# A nanobody against the lysozyme inhibitor LprI N-terminal domain-containing protein of Xenorhabdus szentirmaii

Target: MNPIKIMLLSSLFLSASTSYAAFNGKEAEQLEIINHHSEIKLKNLQSRKDKSVAHAITLNPENSALIKELEASWDNMIAKKCLLETIESANTDAEIAEKNGCLIKEYEAEAIYFENMLP

Starting nanobody (both chains are numbered sequentially): DVQLQASGGGSVQAGGSLRLSCVASQNIEGSPFMGWYRQVPGSQRERVALIFDDLTFIAGSVEGRFTISRDNAKNSIYLQMNNLKPEDSAVYYCRADIFPKYWGQGTQVTVSS

Modelled complex:
């Protein structure tokens, strides 16, 4: 092919690739927005849980070791539970949001427990 | 345990509409992630629609035709399916962030030409 025909064919392929990428980009954009939102929400719940534990220790310092042991055991249980709930979607784009949905629910429950803890 | 029951399937002509319902046995307000999946015998289950809080994903193959929604007061999620095509024929499953991973029986959708 002469350079002009090759350039025109490349332009047509780029146009088709651009249309295909824009279509796939829309699905990927939807998942990226969901995943990003879920990651921010999870980080906020983890921070809330961390603050709740620190506060519980302040109110009950003589039991700080037991409180930390409970937190560690609870975090480990959450990690294993949410891994099991998402094992079928492992290594997929949807796994992030599904796993984070589980973690958000579980960390909220943990945070509430320590927030309600009295001296 | 949360149990999810999918219903509302049936037979329709191409171009028709169906509304699938999935009712949870417990409050779903604290469950931010939910979705609809479908499977044709002999194929892998495919993602049709997801909802996370107010954010949604719709698969390209059904974009503009299917809508996902939730009603926390009724502990339900819905899939509104419009302009149905024969290739939409499948068993449809709903799912939430629950354990154990139970797909259940699903609900059959059959679209005839």
């Amino acid at each position: 092919m002469n350079p002009i025909k090759i350039m025109l064919l490349s332009s047509l392929f780029l146009s088709a690739s651009t249309s295909y990428a824009a279509f796939n980009g829309k699905e990927a954009e939807q998942l990226e927005i969901i995943n990003h939102h879920s990651e921010i929400k999870l980080k906020n719940l983890q921070s809330r849980k961390d603050k709740s534990v620190a506060h519980a220790i302040t109110l009950n310092p003589e039991n700080s070791a037991l409180i930390k042991e409970l937190e560690a055991s609870w975090d480990n249980m959450i990690a294993k539970k949410c891994l099991l709930e998402t094992i079928e979607s492992a290594n997929t784009d949807a796994e992030i949001a599904e796993k984070n949905g589980c973690l958000i629910k579980e960390y909220e429950a943990e945070a509430i427990y320590f927030e309600n803890m009295l001296p | 345990d949360v149990q999810l029951q999918a219903s509302g399937g049936g037979s329709v002509q191409a171009g028709g509409s169906l509304r699938l319902s999935c009712v949870a046995s417990q409050n779903i307000e604290g469950s931010p992630f939910m979705g609809w999946y479908r499977q044709v015998p002999g194929s892998q289950r495919e993602r049709v629609a997801l909802i996370f809080d107010d954010l949604t994903f719709i698969a390209g193959s059904v974009e503009g035709r299917f809508t996902i929604s939730r009603d926390n007061a009724k502990n339900s999620i819905y899939l509104q399916m419009n302009n149905l095509k024969p290739e939409d024929s499948a068993v449809y499953y709903c799912r939430a962030d629950i354990f154990p991973k139970y797909w259940g029986q699903g609900t059959q959708v059959t679209v005839s030409s």

All structures and effects on binding described here are computed, and none has been tested experimentally.

## CDR3 and its neighbors

Do Asp97Asn, Phe99Ser and Lys101Arg affect how the binder is predicted to bind? In the starting CDR3, Asp97 meets target Gly101 and Lys105, Phe99 grazes target Glu85, and Lys101 grazes target Leu84 and Glu85.

Prediction: They seem to; binding improves, and this variant becomes the current lead. Asn97 adds a hydrogen bond to the backbone of target Glu98, Arg101 rests against target Leu84, and Ser99 makes no lasting contact. A neutral hydrogen-bond donor may suit this acidic patch, though the three substitutions share the credit.

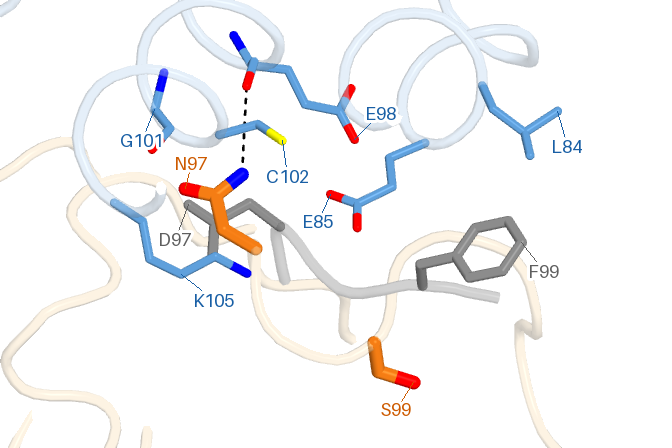
Asp97Asn and Phe99Ser near target Glu85, Glu98, Gly101 and Lys105, with old side chains gray, new ones orange and target residues blue. Dashes in these pictures mark polar contacts in a single prediction; the text goes by what most predictions agree on, which may be fewer bonds.

If we swap in Leu50Met, Ile58Val, Asn97Tyr and Pro100Phe, does the modeled binder hold on differently? Leu50 skims target Leu31 and Ala94, Ile58's backbone bonds to target Gln30, Asn97 bonds to target Glu98, and Pro100 brushes target Glu85.

Prediction: Yes, its hold loosens, so the current lead stays. Met50 reaches target Ile34 and Ala97, Tyr97 target Glu106, and Phe100 target Glu85. The bonds from binder positions 58 and 97 to Gln30 and Glu98 disappear, which may outweigh these additions.

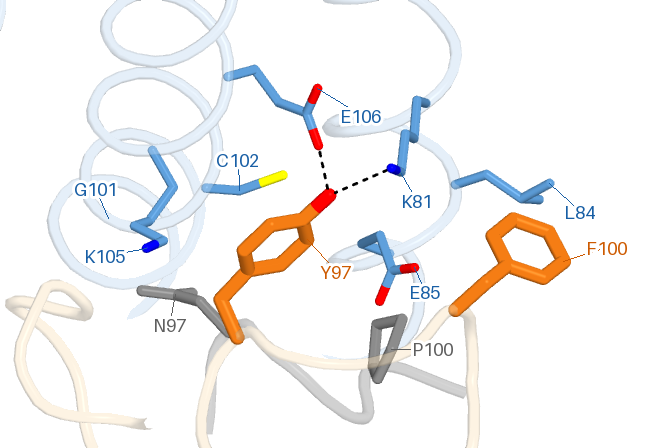
Asn97Tyr and Pro100Phe near target Glu85, Cys102, Lys105 and Glu106.

Is predicted binding enhanced by Pro32Leu, Thr56Ser, Ile58Tyr and Arg95His? Pro32 lies against target Gly101, Thr56 skims target Gln30 and Ile34, and Ile58 bonds to Gln30. Arg95 forms salt bridges with target Glu88 and Glu98 and a hydrogen bond to the Glu85 backbone.

Prediction: No, it is diminished, and the variant is dropped. Leu32 moves to target Lys41 and Ile104, while Ser56 and Tyr58 preserve their predecessors' contacts. His95 loses the whole arginine network, probably because it is shorter and mostly uncharged.

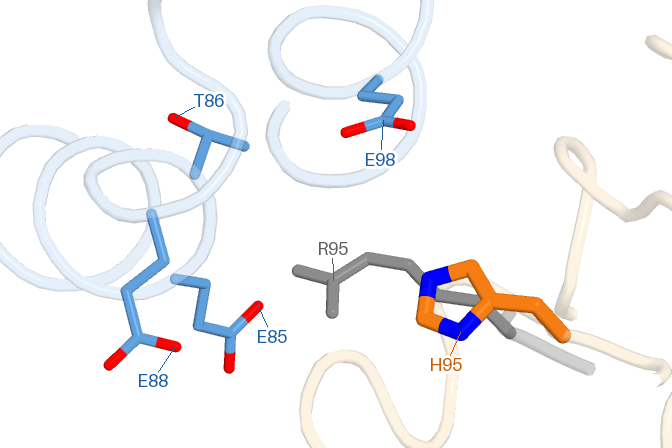
Arg95His near target Glu85, Glu88 and Glu98.

## CDR2 and the flanking loops

Do Phe57Ala and Ala59Met weaken or strengthen the modeled association? In CDR2, Phe57 covers target Glu27, Gln30 and Leu31, and Ala59 just reaches Glu27.

Prediction: They strengthen it, giving a new lead. Ala57 still meets target Gln30 and Leu31, and Met59 remains marginal. Binder Arg47 trades target Ala94 for a salt bridge with Glu27, while binder Phe33 picks up Ala94 and binder Tyr37 gains target Thr92. Removing the ring may let this face settle differently, although neither substitution is tested alone.

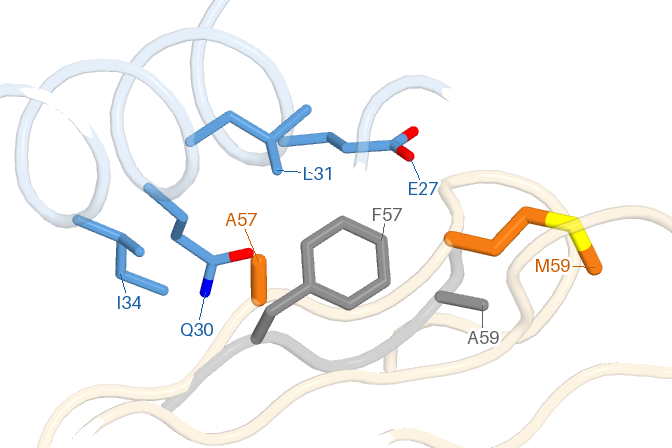
Phe57Ala and Ala59Met near target Glu27, Gln30 and Leu31.

Is a variant with Phe33Lys, Asp53Trp and Met59Arg predicted to improve on the current lead? Phe33 of CDR1 covers target Ala94, Ala97 and Glu98. Asp53 hydrogen-bonds to target His37 and pairs with Lys41, while Met59 brushes target Glu27.

Prediction: No, it is a large step backward and is discarded. The binder shifts position. Lys33 retains only target Glu98, Trp53 spreads across the surface without the aspartate's polar bonds, and Arg59 stays peripheral. Placing charge by two alanines while removing a salt bridge plausibly mismatches both sites.

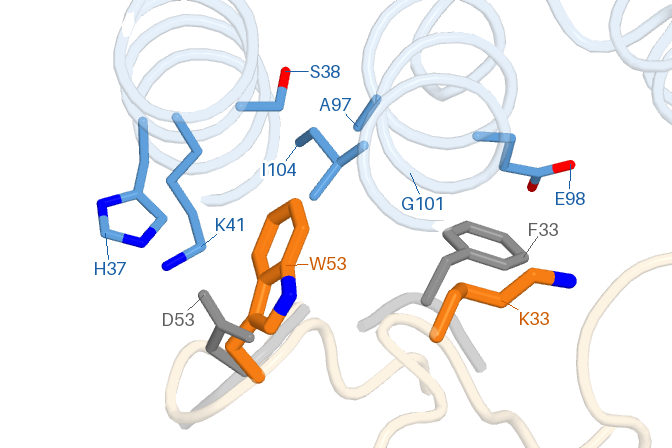
Asp53Trp and Phe33Lys near target His37, Lys41, Ala97 and Glu98.

If Met34Ala and Ile98Thr were the only differences from the current lead, would modeled binding remain the same? Met34 has no persistent target contact, and Ile98 only grazes target Lys105.

Prediction: Yes, about the same, and the current lead is retained. Ala34 also stays clear of the target, and Thr98 lightly brushes target Glu85. Neither side chain appears to carry much of the interface.

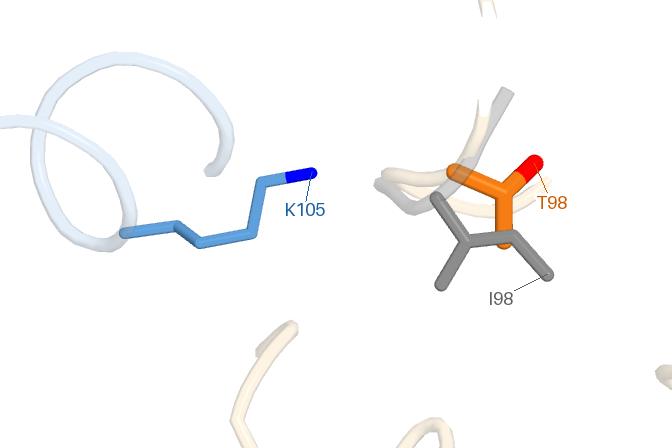
Ile98Thr near target Lys105.

Do Leu50Ile, Arg95Ile, Asn97Lys and Arg101Pro affect predicted binding? Leu50 now sits against target Ile34 and Ala94. Arg95 engages target Glu85 and Glu98, Asn97 meets target Glu98, Gly101 and Lys105, and Arg101 skims target Glu85 and Glu88.

Prediction: They seem to; binding weakens, so none is kept. Ile50 exchanges target Ala94 for Leu31, Lys97 turns toward target Glu85 and Ser89, and Pro101 leans on Glu85. Ile95 makes no stable contact, suggesting again that these glutamates suit a long, positive partner at that position.

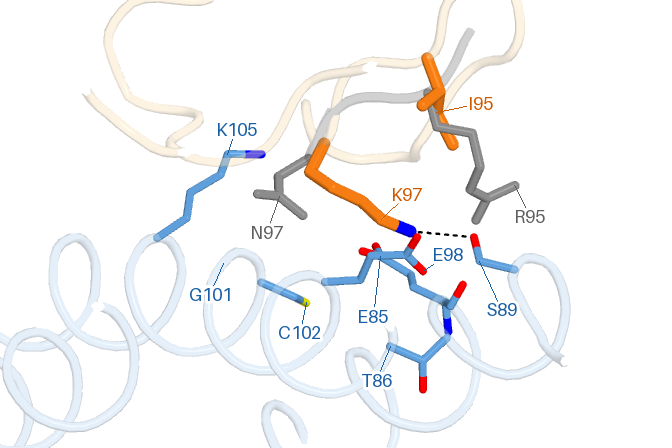
Asn97Lys and Arg95Ile near target Glu85, Ser89 and Glu98.

With Gly30His, Pro32Leu, Leu50Tyr and Phe52Leu, does the modeled binder hold on differently? Gly30 grazes target Lys105, Pro32 meets target Gly101, and Leu50 meets target Ile34 and Ala94. Phe52 spans target Ile34, His37, Ser38, Ala97, Gly101 and Ile104.

Prediction: Yes, it holds far less well and is set aside. His30 bonds to target Glu108 and Tyr50 meets target Leu31 and Ala94, but Leu32 loses contact. Leu52 keeps only target Ile34, His37 and Ser38, so bridging both helical stretches probably takes the broader ring.

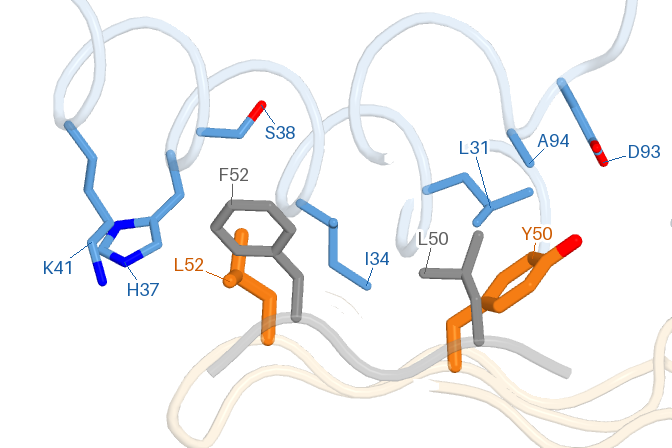
Phe52Leu and Leu50Tyr near target Leu31, Ile34, His37, Ser38 and Ala94.

## The rim of the interface

Is predicted binding enhanced by Glu29Ala, Met34Ala, Ile98Thr and Pro100Ser? Glu29 and Met34 stand clear of the target, while Ile98 and Pro100 skim target Lys105 and Glu85, respectively.

Prediction: Yes, enhanced, and this variant becomes the current lead. Both alanines remain out of contact, and Thr98 and Ser100 graze target Glu85. Binder Arg101, however, gains a salt bridge with target Glu88. Because Met34Ala and Ile98Thr were neutral as a pair, the gain probably involves Glu29Ala or Pro100Ser. Replacing proline may free CDR3 to reposition the arginine.

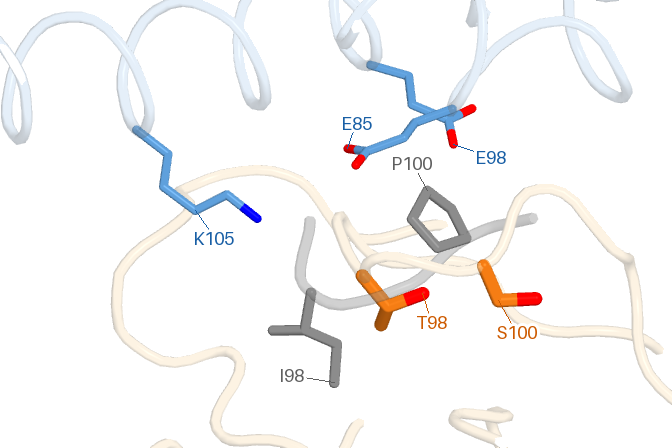
Ile98Thr and Pro100Ser near target Glu85, Glu98 and Lys105.

## CDR2 and the helix from Glu27 to Lys41

Do Asp53Gln and Leu55Thr weaken or strengthen the modeled association? Asp53 bonds to target His37 and Lys41, and Leu55 covers target Ile33, Ile34 and His37.

Prediction: They weaken it, leaving the current lead in place. Gln53 touches the same two residues without the hydrogen bond or salt bridge, and Thr55 reaches only target Ile34. Lost charge pairing and reduced hydrophobic cover could both contribute.

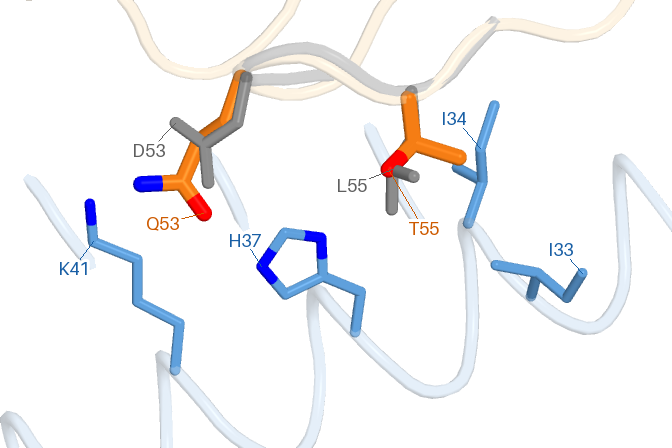
Leu55Thr and Asp53Gln near target Ile33, Ile34, His37 and Lys41.

Are Thr56Asn, Ala57Asn and Met59Asn predicted to improve on the current lead? Thr56 skims target Gln30 and Ile34, Ala57 rests on Gln30, and Met59 brushes target Glu27.

Prediction: No, they are a step backward and are not adopted. Asn57 adds a hydrogen bond to the target Glu27 backbone and contact with Leu31, while the other two remain marginal. The contacts do not explain the decline, though stripping water from polar amides may carry a cost.

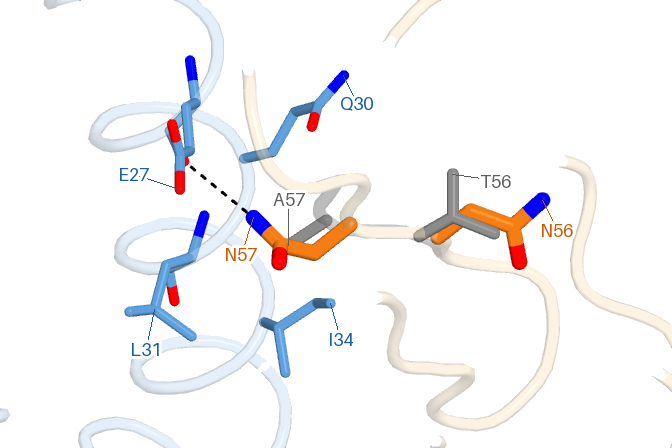
Ala57Asn and Thr56Asn near target Glu27, Gln30, Leu31 and Ile34.

If only Phe33Tyr, Ala57Asn, Ile58Leu and Asn97Arg differed from the current lead, would modeled binding remain the same? Phe33 covers target Ala94, Ala97 and Glu98, and Ala57 and Ile58 engage target Gln30. Asn97 now bonds to the backbones of target Glu98 and Cys102.

Prediction: No, it would fall sharply, so the current lead stands. Tyr33 keeps the ring's contacts and Asn57 bonds to target Glu27, but Leu58 loses the Gln30 bond. Arg97 gives up both backbone bonds and lies beside target Lys105, where like charges probably repel.

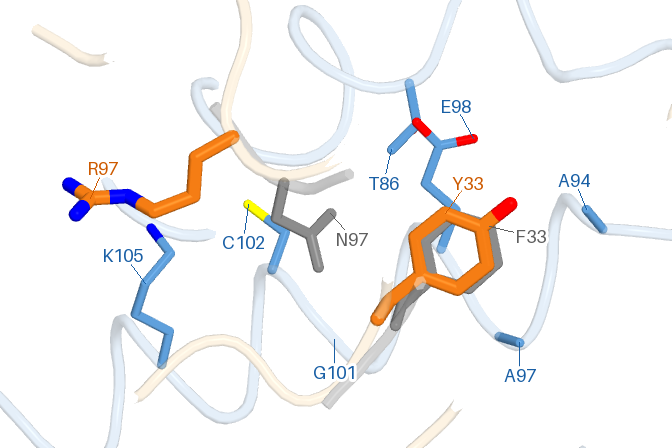
Phe33Tyr and Asn97Arg near target Ala94, Ala97, Glu98 and Lys105.

## Around target Glu85 and Gly101

Do Met59Ala and Thr98Phe affect predicted binding? Met59 and Thr98 make only glancing contact, with target Glu27 and Glu85, respectively.

Prediction: They seem to; binding weakens, and the pair is dropped. Ala59 still skims target Glu27, and Phe98 brushes target Glu85 and Lys105. Such faint contacts offer no clear explanation.

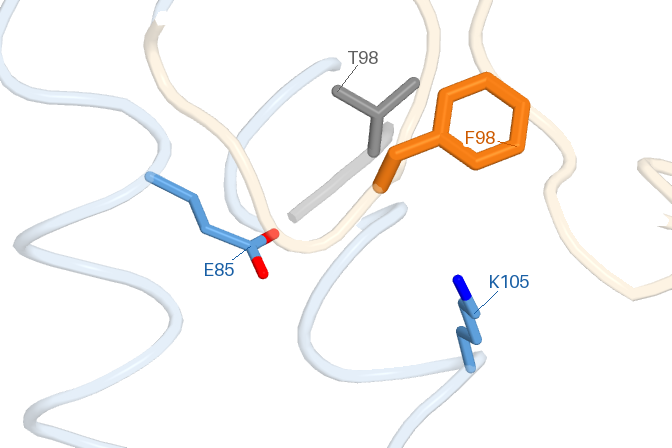
Thr98Phe near target Glu85 and Lys105.

If we swap in Pro32Leu and Phe33Thr, does the modeled binder hold on differently? These CDR1 neighbors cover target Gly101 and the patch formed by target Ala94, Ala97 and Glu98.

Prediction: Yes, its hold is much weaker, so neither is kept. Leu32 merely grazes target Gly101. Thr33 bonds to the target Ala97 backbone but leaves Ala94, as does binder Tyr37. A hydrogen bond seems a poor exchange for nonpolar cover here.

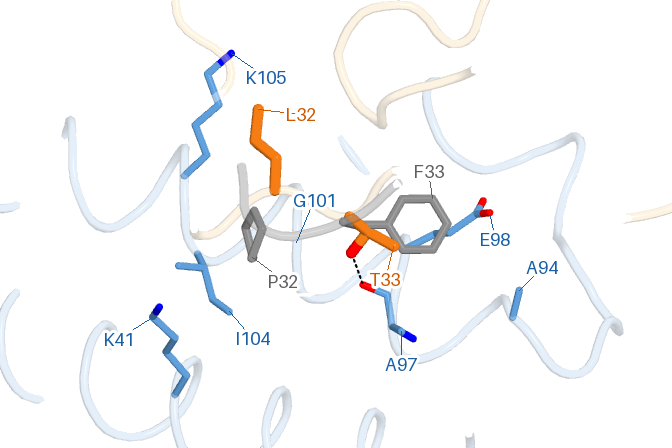
Phe33Thr and Pro32Leu near target Ala94, Ala97, Glu98 and Gly101.

Is predicted binding enhanced by Ser31Gln and Pro32Gln? Ser31 brushes target Gly101, while Pro32 sits firmly against it.

Prediction: No, it is diminished, and the current lead remains. Gln31 loses contact, Gln32 moves to target Ile104, and binder Asn97 switches a backbone bond from target Glu98 to Gly101. Glycine leaves the helix surface exposed, and compact proline may fit it better than a longer chain.

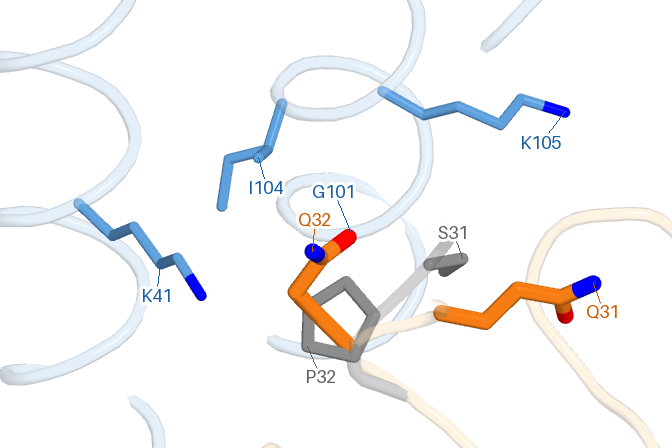
Pro32Gln and Ser31Gln near target Gly101 and Ile104.

Do Pro32Gln, Ala57Gln and Ile58His weaken or strengthen the modeled association? Pro32 meets target Gly101, Ala57 touches target Gln30, and Ile58 bonds to Gln30 through its backbone.

Prediction: They weaken it greatly and are discarded. Gln32 makes only fleeting contacts, Gln57 bonds to the target Glu27 backbone, and His58 preserves the Gln30 bond. Losing proline's fit may contribute, but the contacts do not account for so large a drop.

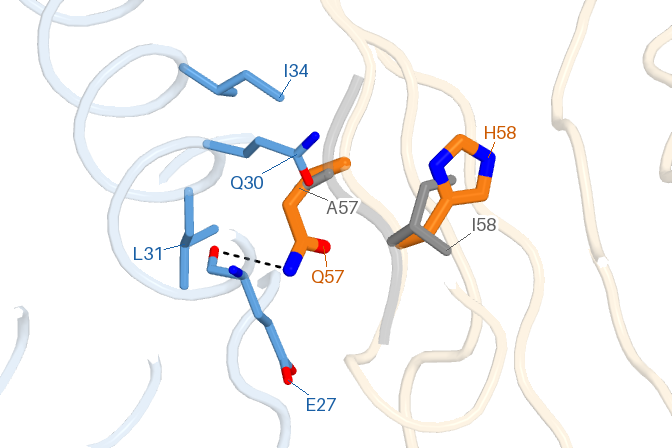
Ala57Gln and Ile58His near target Glu27, Gln30 and Leu31.

Are Pro32His, Phe33Lys, Phe52Leu and Ile58Ser predicted to improve on the current lead? Pro32 and Phe33 cover the target helix from Ala94 to Gly101, Phe52 links it to the target's Ile34 helix, and Ile58 bonds to target Gln30.

Prediction: No, they are a major step backward and are not kept. The model finds no reliable bound arrangement, so new contacts cannot be assigned. Removing both central rings and the proline plausibly dismantles the hydrophobic core of the interface.

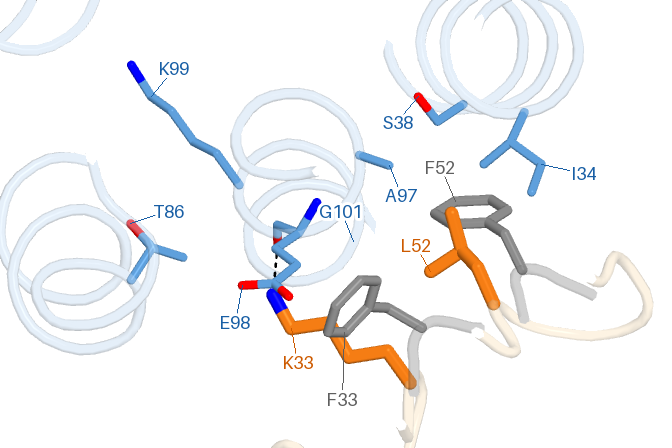
Phe52Leu and Phe33Lys near target Ile34, Ser38, Ala97 and Glu98.

If only Ser31Val, Met59Ala, Asn97Asp and Ser99Pro differed from the current lead, would modeled binding remain the same? Ser31, Met59 and Ser99 skim target Gly101, Glu27 and Glu85, respectively. Asn97 bonds to the target Glu98 and Cys102 backbones.

Prediction: No, it would decrease, so the current lead is retained. Val31, Ala59 and Pro99 remain peripheral. Asp97 gains a salt bridge with target Lys105 but loses both backbone bonds and approaches target Glu85. With opposite charges on either side, this site seems to suit a neutral amide.

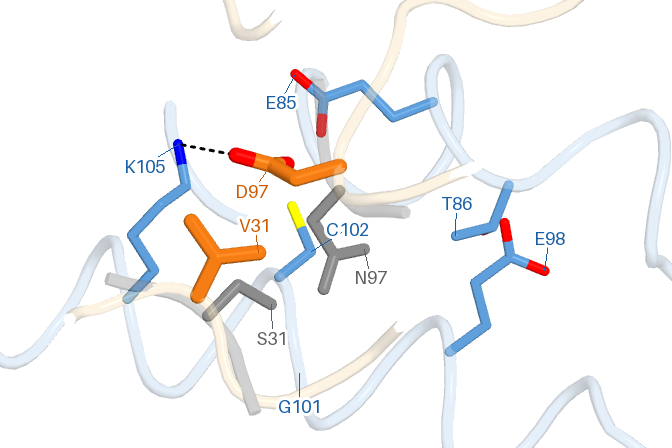
Asn97Asp and Ser31Val near target Glu85, Glu98, Cys102 and Lys105.

## What this target asks of a binder

The best design overall combines Glu29Ala, Met34Ala, Phe57Ala, Ala59Met, Asp97Asn, Ile98Thr, Phe99Ser, Pro100Ser and Lys101Arg. It is predicted to bind far better than the starting nanobody, with a confidently modeled interface.

Final sequence: DVQLQASGGGSVQAGGSLRLSCVASQNIAGSPFAGWYRQVPGSQRERVALIFDDLTAIMGSVEGRFTISRDNAKNSIYLQMNNLKPEDSAVYYCRANTSSRYWGQGTQVTVSS

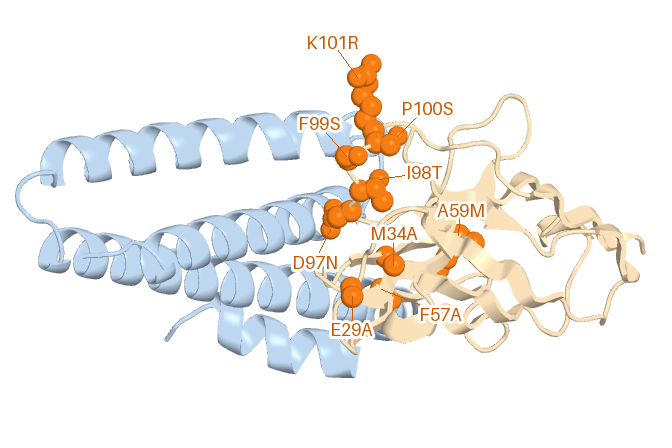
The final complex, with the target pale blue, the binder pale orange and side chains that differ from the start as orange spheres.

The predictions favor a nonpolar center, though substitutions came in groups and individual roles are inferred. Binder Phe33 covers target Ala94 and Ala97, Phe52 bridges the helices, and compact Pro32 fits against target Gly101. Binder Leu50 and Leu55 supply aliphatic cover around target Ile34. Every variant that replaces either phenylalanine is predicted to fare far worse.

Around that center, the predictions favor matched charges: binder Asp53 for target His37 and Lys41, Arg95 for target Glu98, Arg101 for target Glu88, and framework Arg47 for target Glu27 and Asp93. Framework Glu63, never varied, pairs with target Lys26. They also favor neutral asparagine at binder position 97, small alanine at 57, and an intact backbone bond from Ile58 to target Gln30.

The predictions argue against charge or bulk at binder position 97, amides at 57, longer side chains at 32 and loss of the arginine at 95. An added hydrogen bond or contact is no assurance of better predicted binding, especially when it displaces one of these anchors.